Side-chain swaps in an antibody against a YCII-related domain-containing protein

The starting design is an antibody Fv that sits against a helical stretch, and the neighboring loops, of a YCII-related domain-containing protein. All structures and binding effects here are computed estimates that would need confirming by experiment.

Target: MKYFAALAPMKDAQKSKEYRQQHLDFLKEQREAGHVFMYGRFADGAGGLVIYRGESLEAVEALVRQDPYVTSGARHYEVHEWDMQTDYTIQA

Starting design: VH: QVQLVQSGAEVKKPGASVKVSCKASGYTFENYVINWVRQAPGQGLEWMGWIAIGSGSTDYAQKVQGRVTMTADTSTSTAYMDLRSLRSDDTAVYYCARGLSETSNEDEEVWGQGTTVTVSS VL: DIVMTQTPLSLSVTPGQPASISCKSSQSLQVSYGRHFLYWYLQKPGQPPQLLIYEDSNRLSGVPDRFSGSGSGTDFTLKISRVEAEDVGIYYCMQNLHEFETFGQGTKVEIK

H: and L: mark the antibody's heavy and light chains, and unprefixed residues belong to the target. Numbering is sequential along each chain and follows no antibody scheme.

CDR-H1 and CDR-H2 lie against helical residues K17, E18 and R20, while CDR-H3 meets K11, D12 and K15. CDR-L1 covers the area around M10. CDR-L3 reaches the loop at D44 and G45 and sets acidic side chains against K17, R20 and R41.

1. Is the design predicted to bind worse after H:E102→N? Result: Yes, far worse. In CDR-H3, the glutamate makes a backbone hydrogen bond to D12, although the like charges sit close together. Asparagine removes the charge, yet the variant has no reliable pose. The contacts do not explain why.

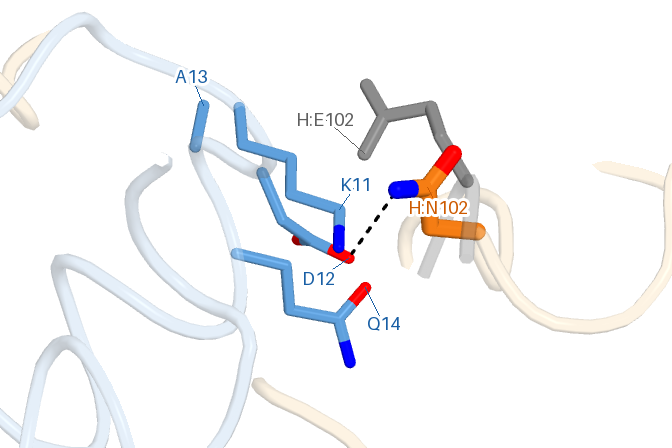
H:E102→N near D12 and Q14, with the old side chain gray, the new one orange and target residues blue. Here and below, any dashes link polar atoms that lie close in one sampled model; the text follows the consensus of the predictions, so the two can differ.

2. Does L:E99→R make a better binder? Result: No, a far worse one is predicted. This CDR-L3 glutamate forms salt bridges with R20 and R41. Arginine probably turns that attraction into repulsion, and the antibody can no longer be placed with confidence.

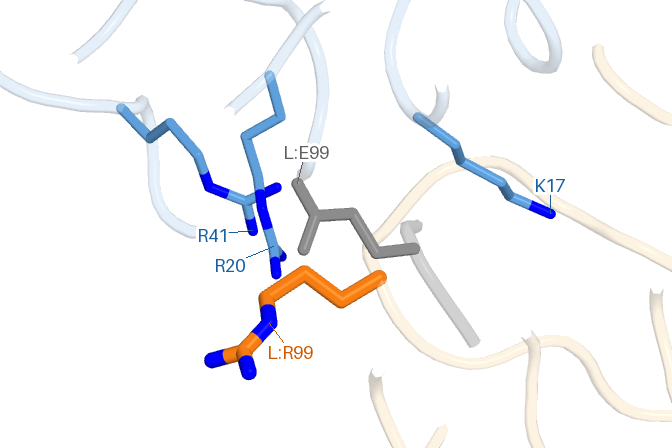
L:E99→R laid onto the earlier design's pose, beside K17, R20 and R41.

3. Is the H:E102→D variant worth pursuing for binding? Result: No, it is expected to bind far worse. Aspartate keeps the charge of the glutamate beside D12 but is one carbon shorter, and no dependable pose emerges. Since asparagine is equally short, reach may matter here.

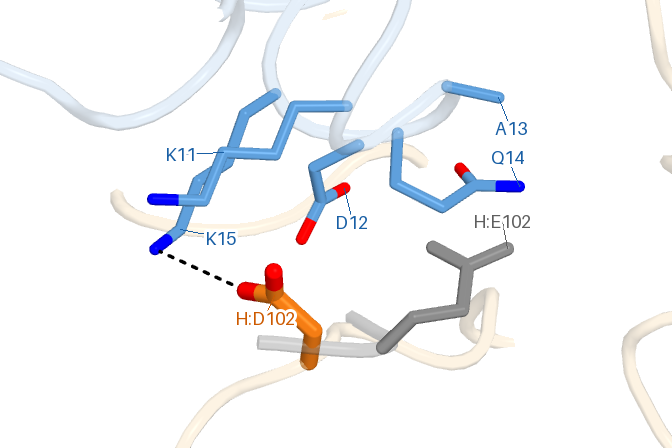
H:E102→D with target residues K11 through K15.

4. Might L:L97→E weaken binding? Result: Yes, computed binding is much weaker. The CDR-L3 leucine rests against M10 and G45, whereas the glutamate variant's placement is uncertain. A charged group plausibly suits this snug, largely nonpolar contact poorly.

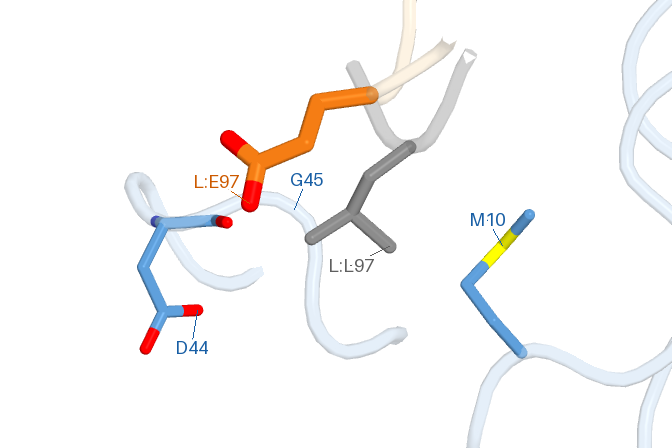
L:L97→E laid onto the earlier design's pose, beside M10, D44 and G45.

5. Is binding worse after H:A52→Y together with H:G99→S? Result: Yes, it is predicted to be far worse. The CDR-H2 alanine lies against E18, and the CDR-H3 glycine only grazes Q14. With both enlarged, no convincing pose is found. Tyrosine may crowd the helix, but neither swap is tested alone.

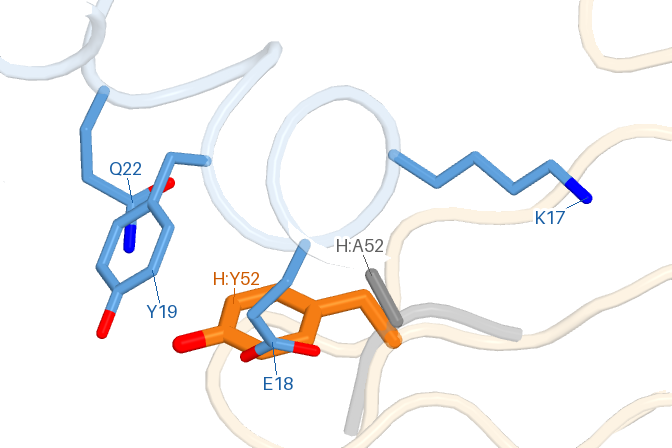
H:A52→Y laid onto the earlier design's pose, near E18 and Q22.

6. Does H:S57→D make a better binder? Result: Yes, a far better one is predicted. The CDR-H2 serine hardly reaches Q21, while aspartate rests against it and forms a salt bridge with R20. H:T58 also gains a backbone hydrogen bond to R20, though L:H98 loses its bond to the D44 backbone. The likely benefit is more negative charge around an arginine already paired with H:D59 and L:E99. This becomes the best design so far.

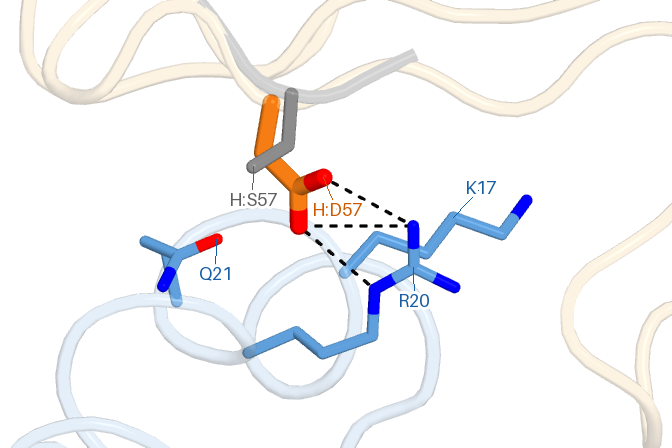
H:S57→D with K17, R20 and Q21.

7. Is adding H:W50→E worth pursuing? Result: No, modelled binding falls far below that of the best design so far. The CDR-H2 tryptophan lies against K17 and R20, and glutamate leaves the pose unresolved. Although an acid could in principle pair with either residue, their long side chains seem to prefer a broad aromatic surface here.

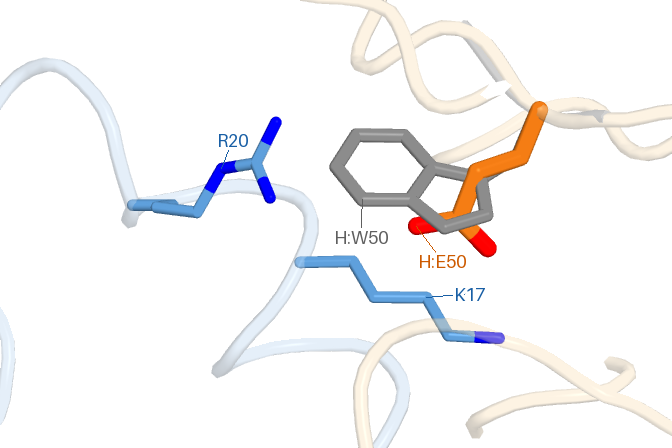
H:W50→E laid onto the earlier design's pose, beside K17 and R20.

8. Might H:G54→S make a weaker binder? Result: No, predicted binding is in fact stronger. In the best design so far, this CDR-H2 glycine has no consistent target contact. Serine makes a backbone hydrogen bond to E18 and side-chain hydrogen bonds to E18 and Q22, suggesting that a small hydroxyl group fits this polar patch. H:N31 also gains a backbone hydrogen bond to Q14. The swap is carried forward with H:D57.

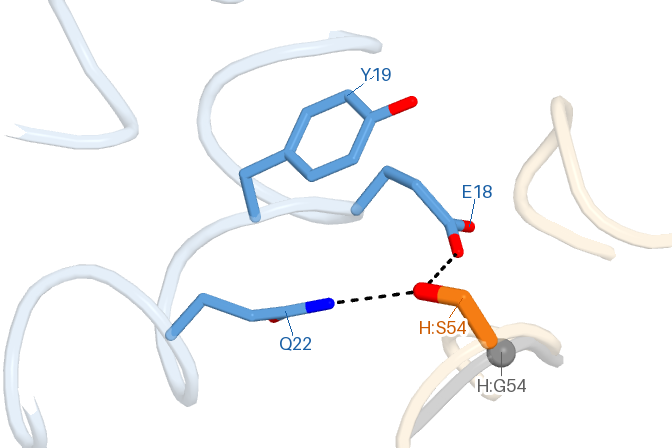
H:G54→S with E18, Y19 and Q22.

9. Is the design a worse binder after H:E30→T and L:E101→D? Result: Yes, it is computed to be far worse. In CDR-H1, threonine only brushes E18, as glutamate does. In CDR-L3, aspartate keeps the salt bridge with K17, but hydrogen bonds from L:N96 to K17 and from H:N31 to Q14 disappear. The shorter acid may disturb the arrangement around K17, though the swaps' effects cannot be separated.

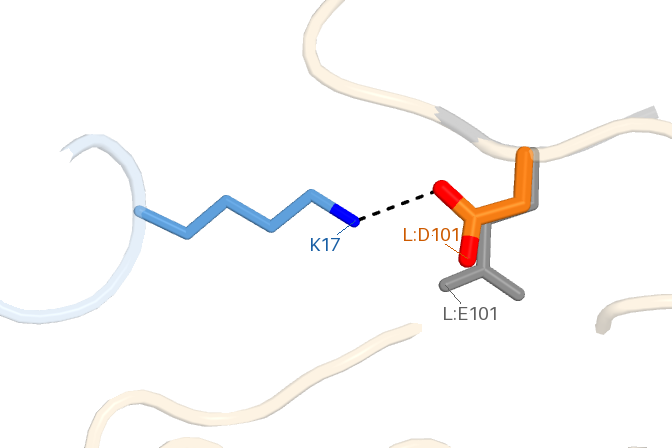
L:E101→D with K17.

10. Does L:E101→Y improve the binder? Result: No, it is predicted to make it far worse. Tyrosine cannot reproduce glutamate's salt bridge with K17, and no trustworthy pose remains. Both the lost charge and the added bulk could contribute.

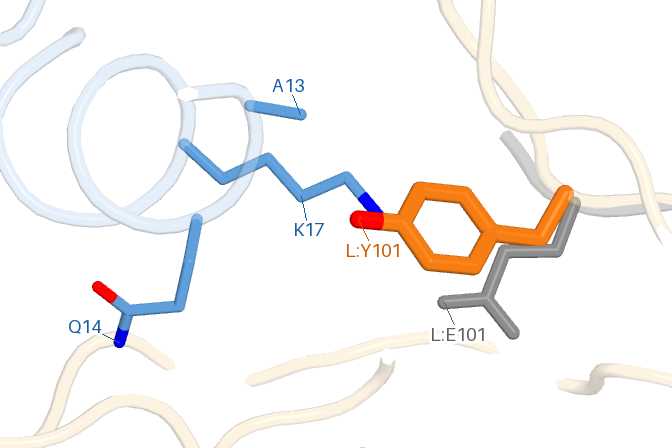
L:E101→Y laid onto the earlier design's pose, beside A13, Q14 and K17.

11. Is the variant with L:V31→A and L:L97→K worth pursuing? Result: No, expected binding is far worse. Beforehand, the CDR-L1 valine skims M10 and G45, and the leucine sits against G45. Afterward the pose shifts, with alanine against D44 and A46 and lysine against D44. L:F37 leaves M10, L:R35 loses its hydrogen bond to the K11 backbone, and H:N31 loses its bond to Q14. The new contacts apparently fail to compensate, but neither swap can be blamed alone.

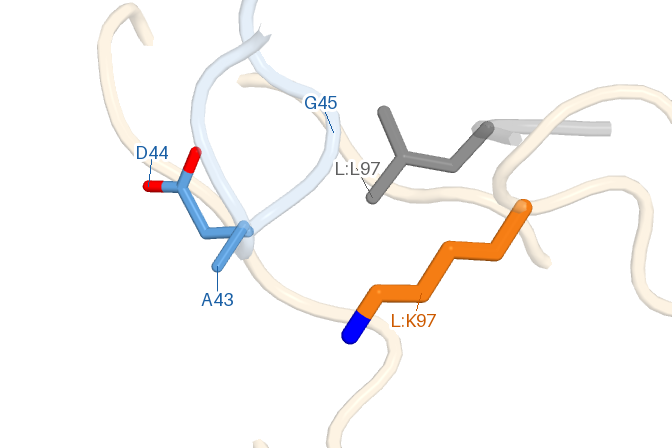
L:L97→K with A43, D44 and G45.

12. Might H:V33→P weaken binding? Result: Yes, the prediction is weaker binding. This CDR-H1 valine contacts K17 and E18 and makes a backbone hydrogen bond to E18. Proline touches Q14 and K17 instead, and its lack of a backbone NH probably costs that bond. H:N35 gains hydrogen bonds to Q14 and K17, while H:N31 loses its bond to Q14.

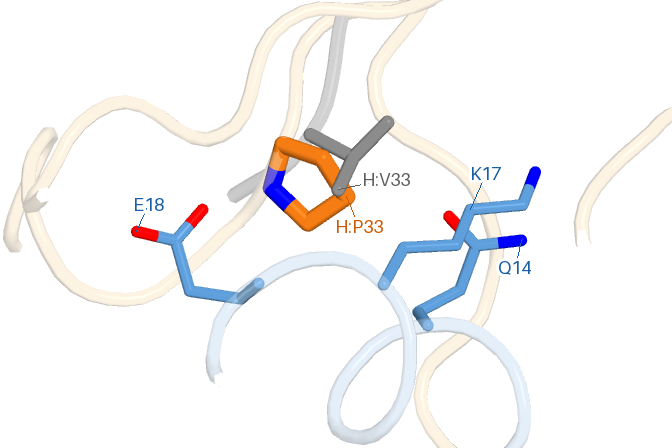
H:V33→P with Q14, K17 and E18.

13. Is binding worse after H:V33→A plus H:D57→Q? Result: Yes, it is modelled as far worse. Alanine offers less surface than valine to K17 and E18, and neutral glutamine cannot keep aspartate's salt bridge with R20. The variant has no reliable pose, and either swap or both could be responsible.

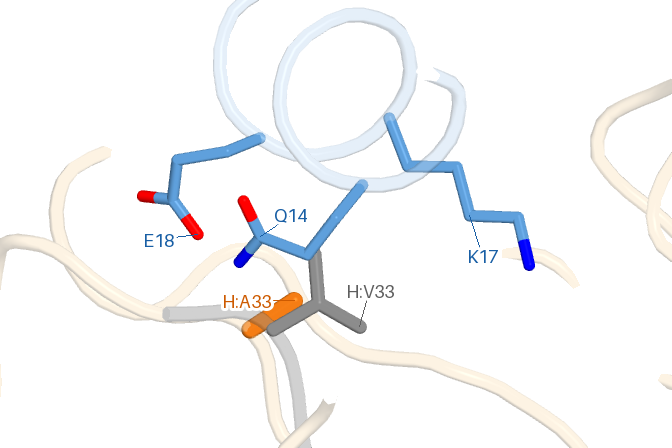
H:V33→A laid onto the earlier design's pose, beside Q14, K17 and E18.

14. Does L:Y33→G make a better binder? Result: No, predicted binding is about the same. The CDR-L1 tyrosine leans on the target's H76, while glycine makes no lasting contact, and the bond from H:N31 to Q14 also goes. The ring therefore seems to contribute little. The swap is not carried forward.

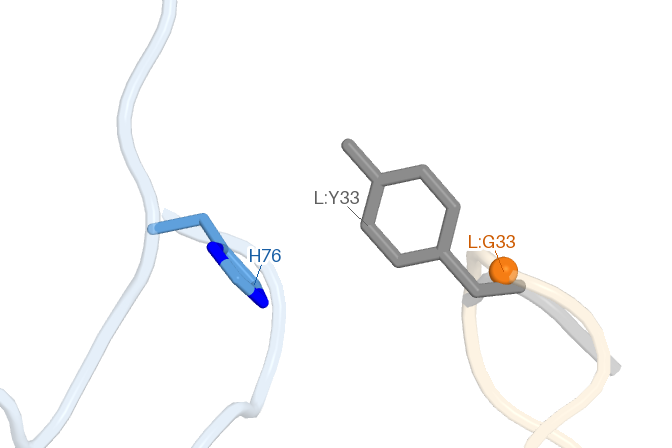
L:Y33→G with the target's H76.

15. Is the variant with H:G99→P and H:S104→E worth pursuing? Result: Yes, it is expected to bind better. In CDR-H3, proline settles against Q14, which glycine scarcely reaches. Glutamate lies along K15 and forms a salt bridge with it, where serine has no regular partner. H:S101 also moves its hydrogen bond from D12 to Q14. A closer fit, a stiffer loop or charge pairing could each help, so the credit belongs to the pair. Both swaps are kept.

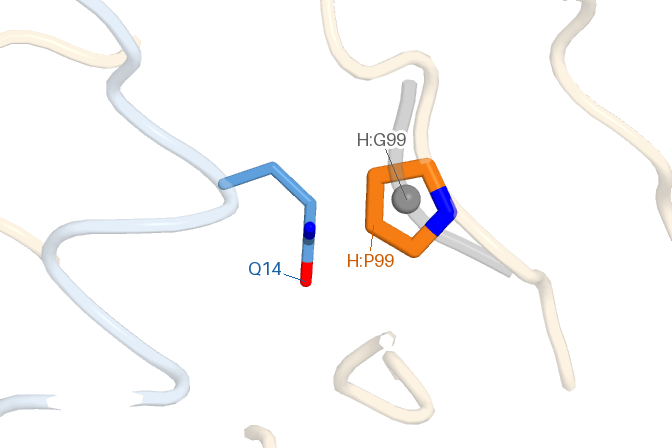
H:G99→P with Q14.

16. Might H:W50→Q make a weaker binder? Result: Yes, it is predicted to be weaker than the best design so far. Glutamine keeps tryptophan's contact with K17 but not with R20. H:T58 loses its bond to R20, and L:Y33 leaves H76. Meanwhile H:S101 switches from Q14 back to D12, L:V31 meets G45, and L:H98 bonds to the A43 backbone. As with glutamate at this position, losing the broad ring is the likely cost.

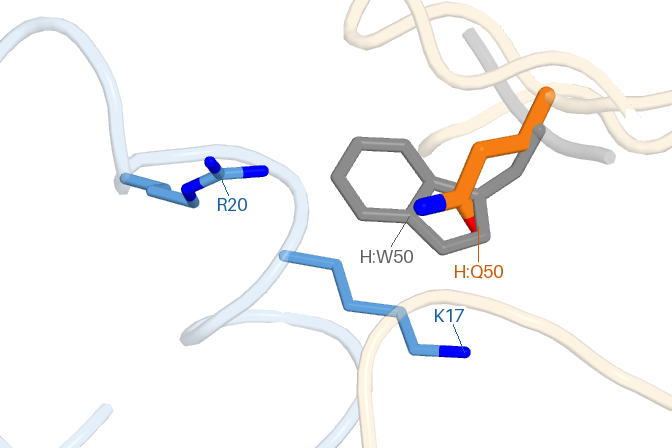
H:W50→Q with K17 and R20.

The best design overall is variant 15, which carries H:G54→S, H:S57→D, H:G99→P and H:S104→E. It is predicted to bind far better than the starting design, and its interface is modelled with confidence.

Final design: VH: QVQLVQSGAEVKKPGASVKVSCKASGYTFENYVINWVRQAPGQGLEWMGWIAISSGDTDYAQKVQGRVTMTADTSTSTAYMDLRSLRSDDTAVYYCARPLSETENEDEEVWGQGTTVTVSS VL: DIVMTQTPLSLSVTPGQPASISCKSSQSLQVSYGRHFLYWYLQKPGQPPQLLIYEDSNRLSGVPDRFSGSGSGTDFTLKISRVEAEDVGIYYCMQNLHEFETFGQGTKVEIK

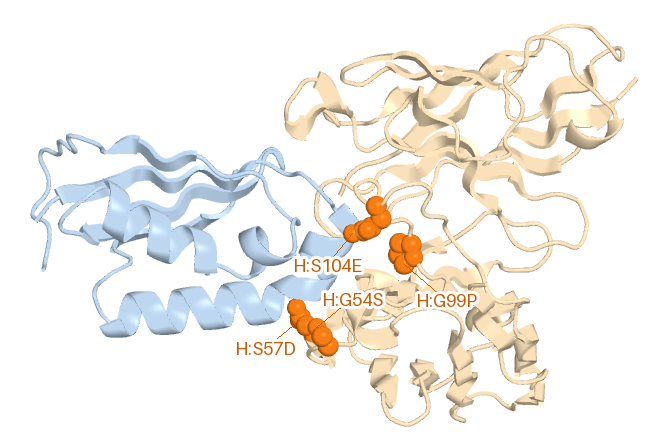
The whole final complex, with the target pale blue, the binder pale orange and the side chains that differ from the start as orange spheres.

Against this target, the predictions favor acidic side chains placed to meet its basic residues: H:D57 and H:D59 at R20, L:E99 at R20 and R41, and L:E101 at K17. They also favor a broad aromatic at H:W50, valine with its backbone NH at H:V33, and a small hydrogen-bonding side chain at H:S54 beside E18 and Q22. H:P99 against Q14 and H:E104 against K15 are supported as a pair. Leucine is preferred at L:L97 and full-length glutamate at H:E102, while the ring of L:Y33 appears dispensable.

The predictions argue against reversing or removing the charges facing K17, R20 and R41, shortening H:E102, putting proline in place of H:V33, and trading H:W50 or L:L97 for polar side chains. Shortening L:E101 and adding bulk at H:A52 also look risky, though that evidence comes only from paired swaps.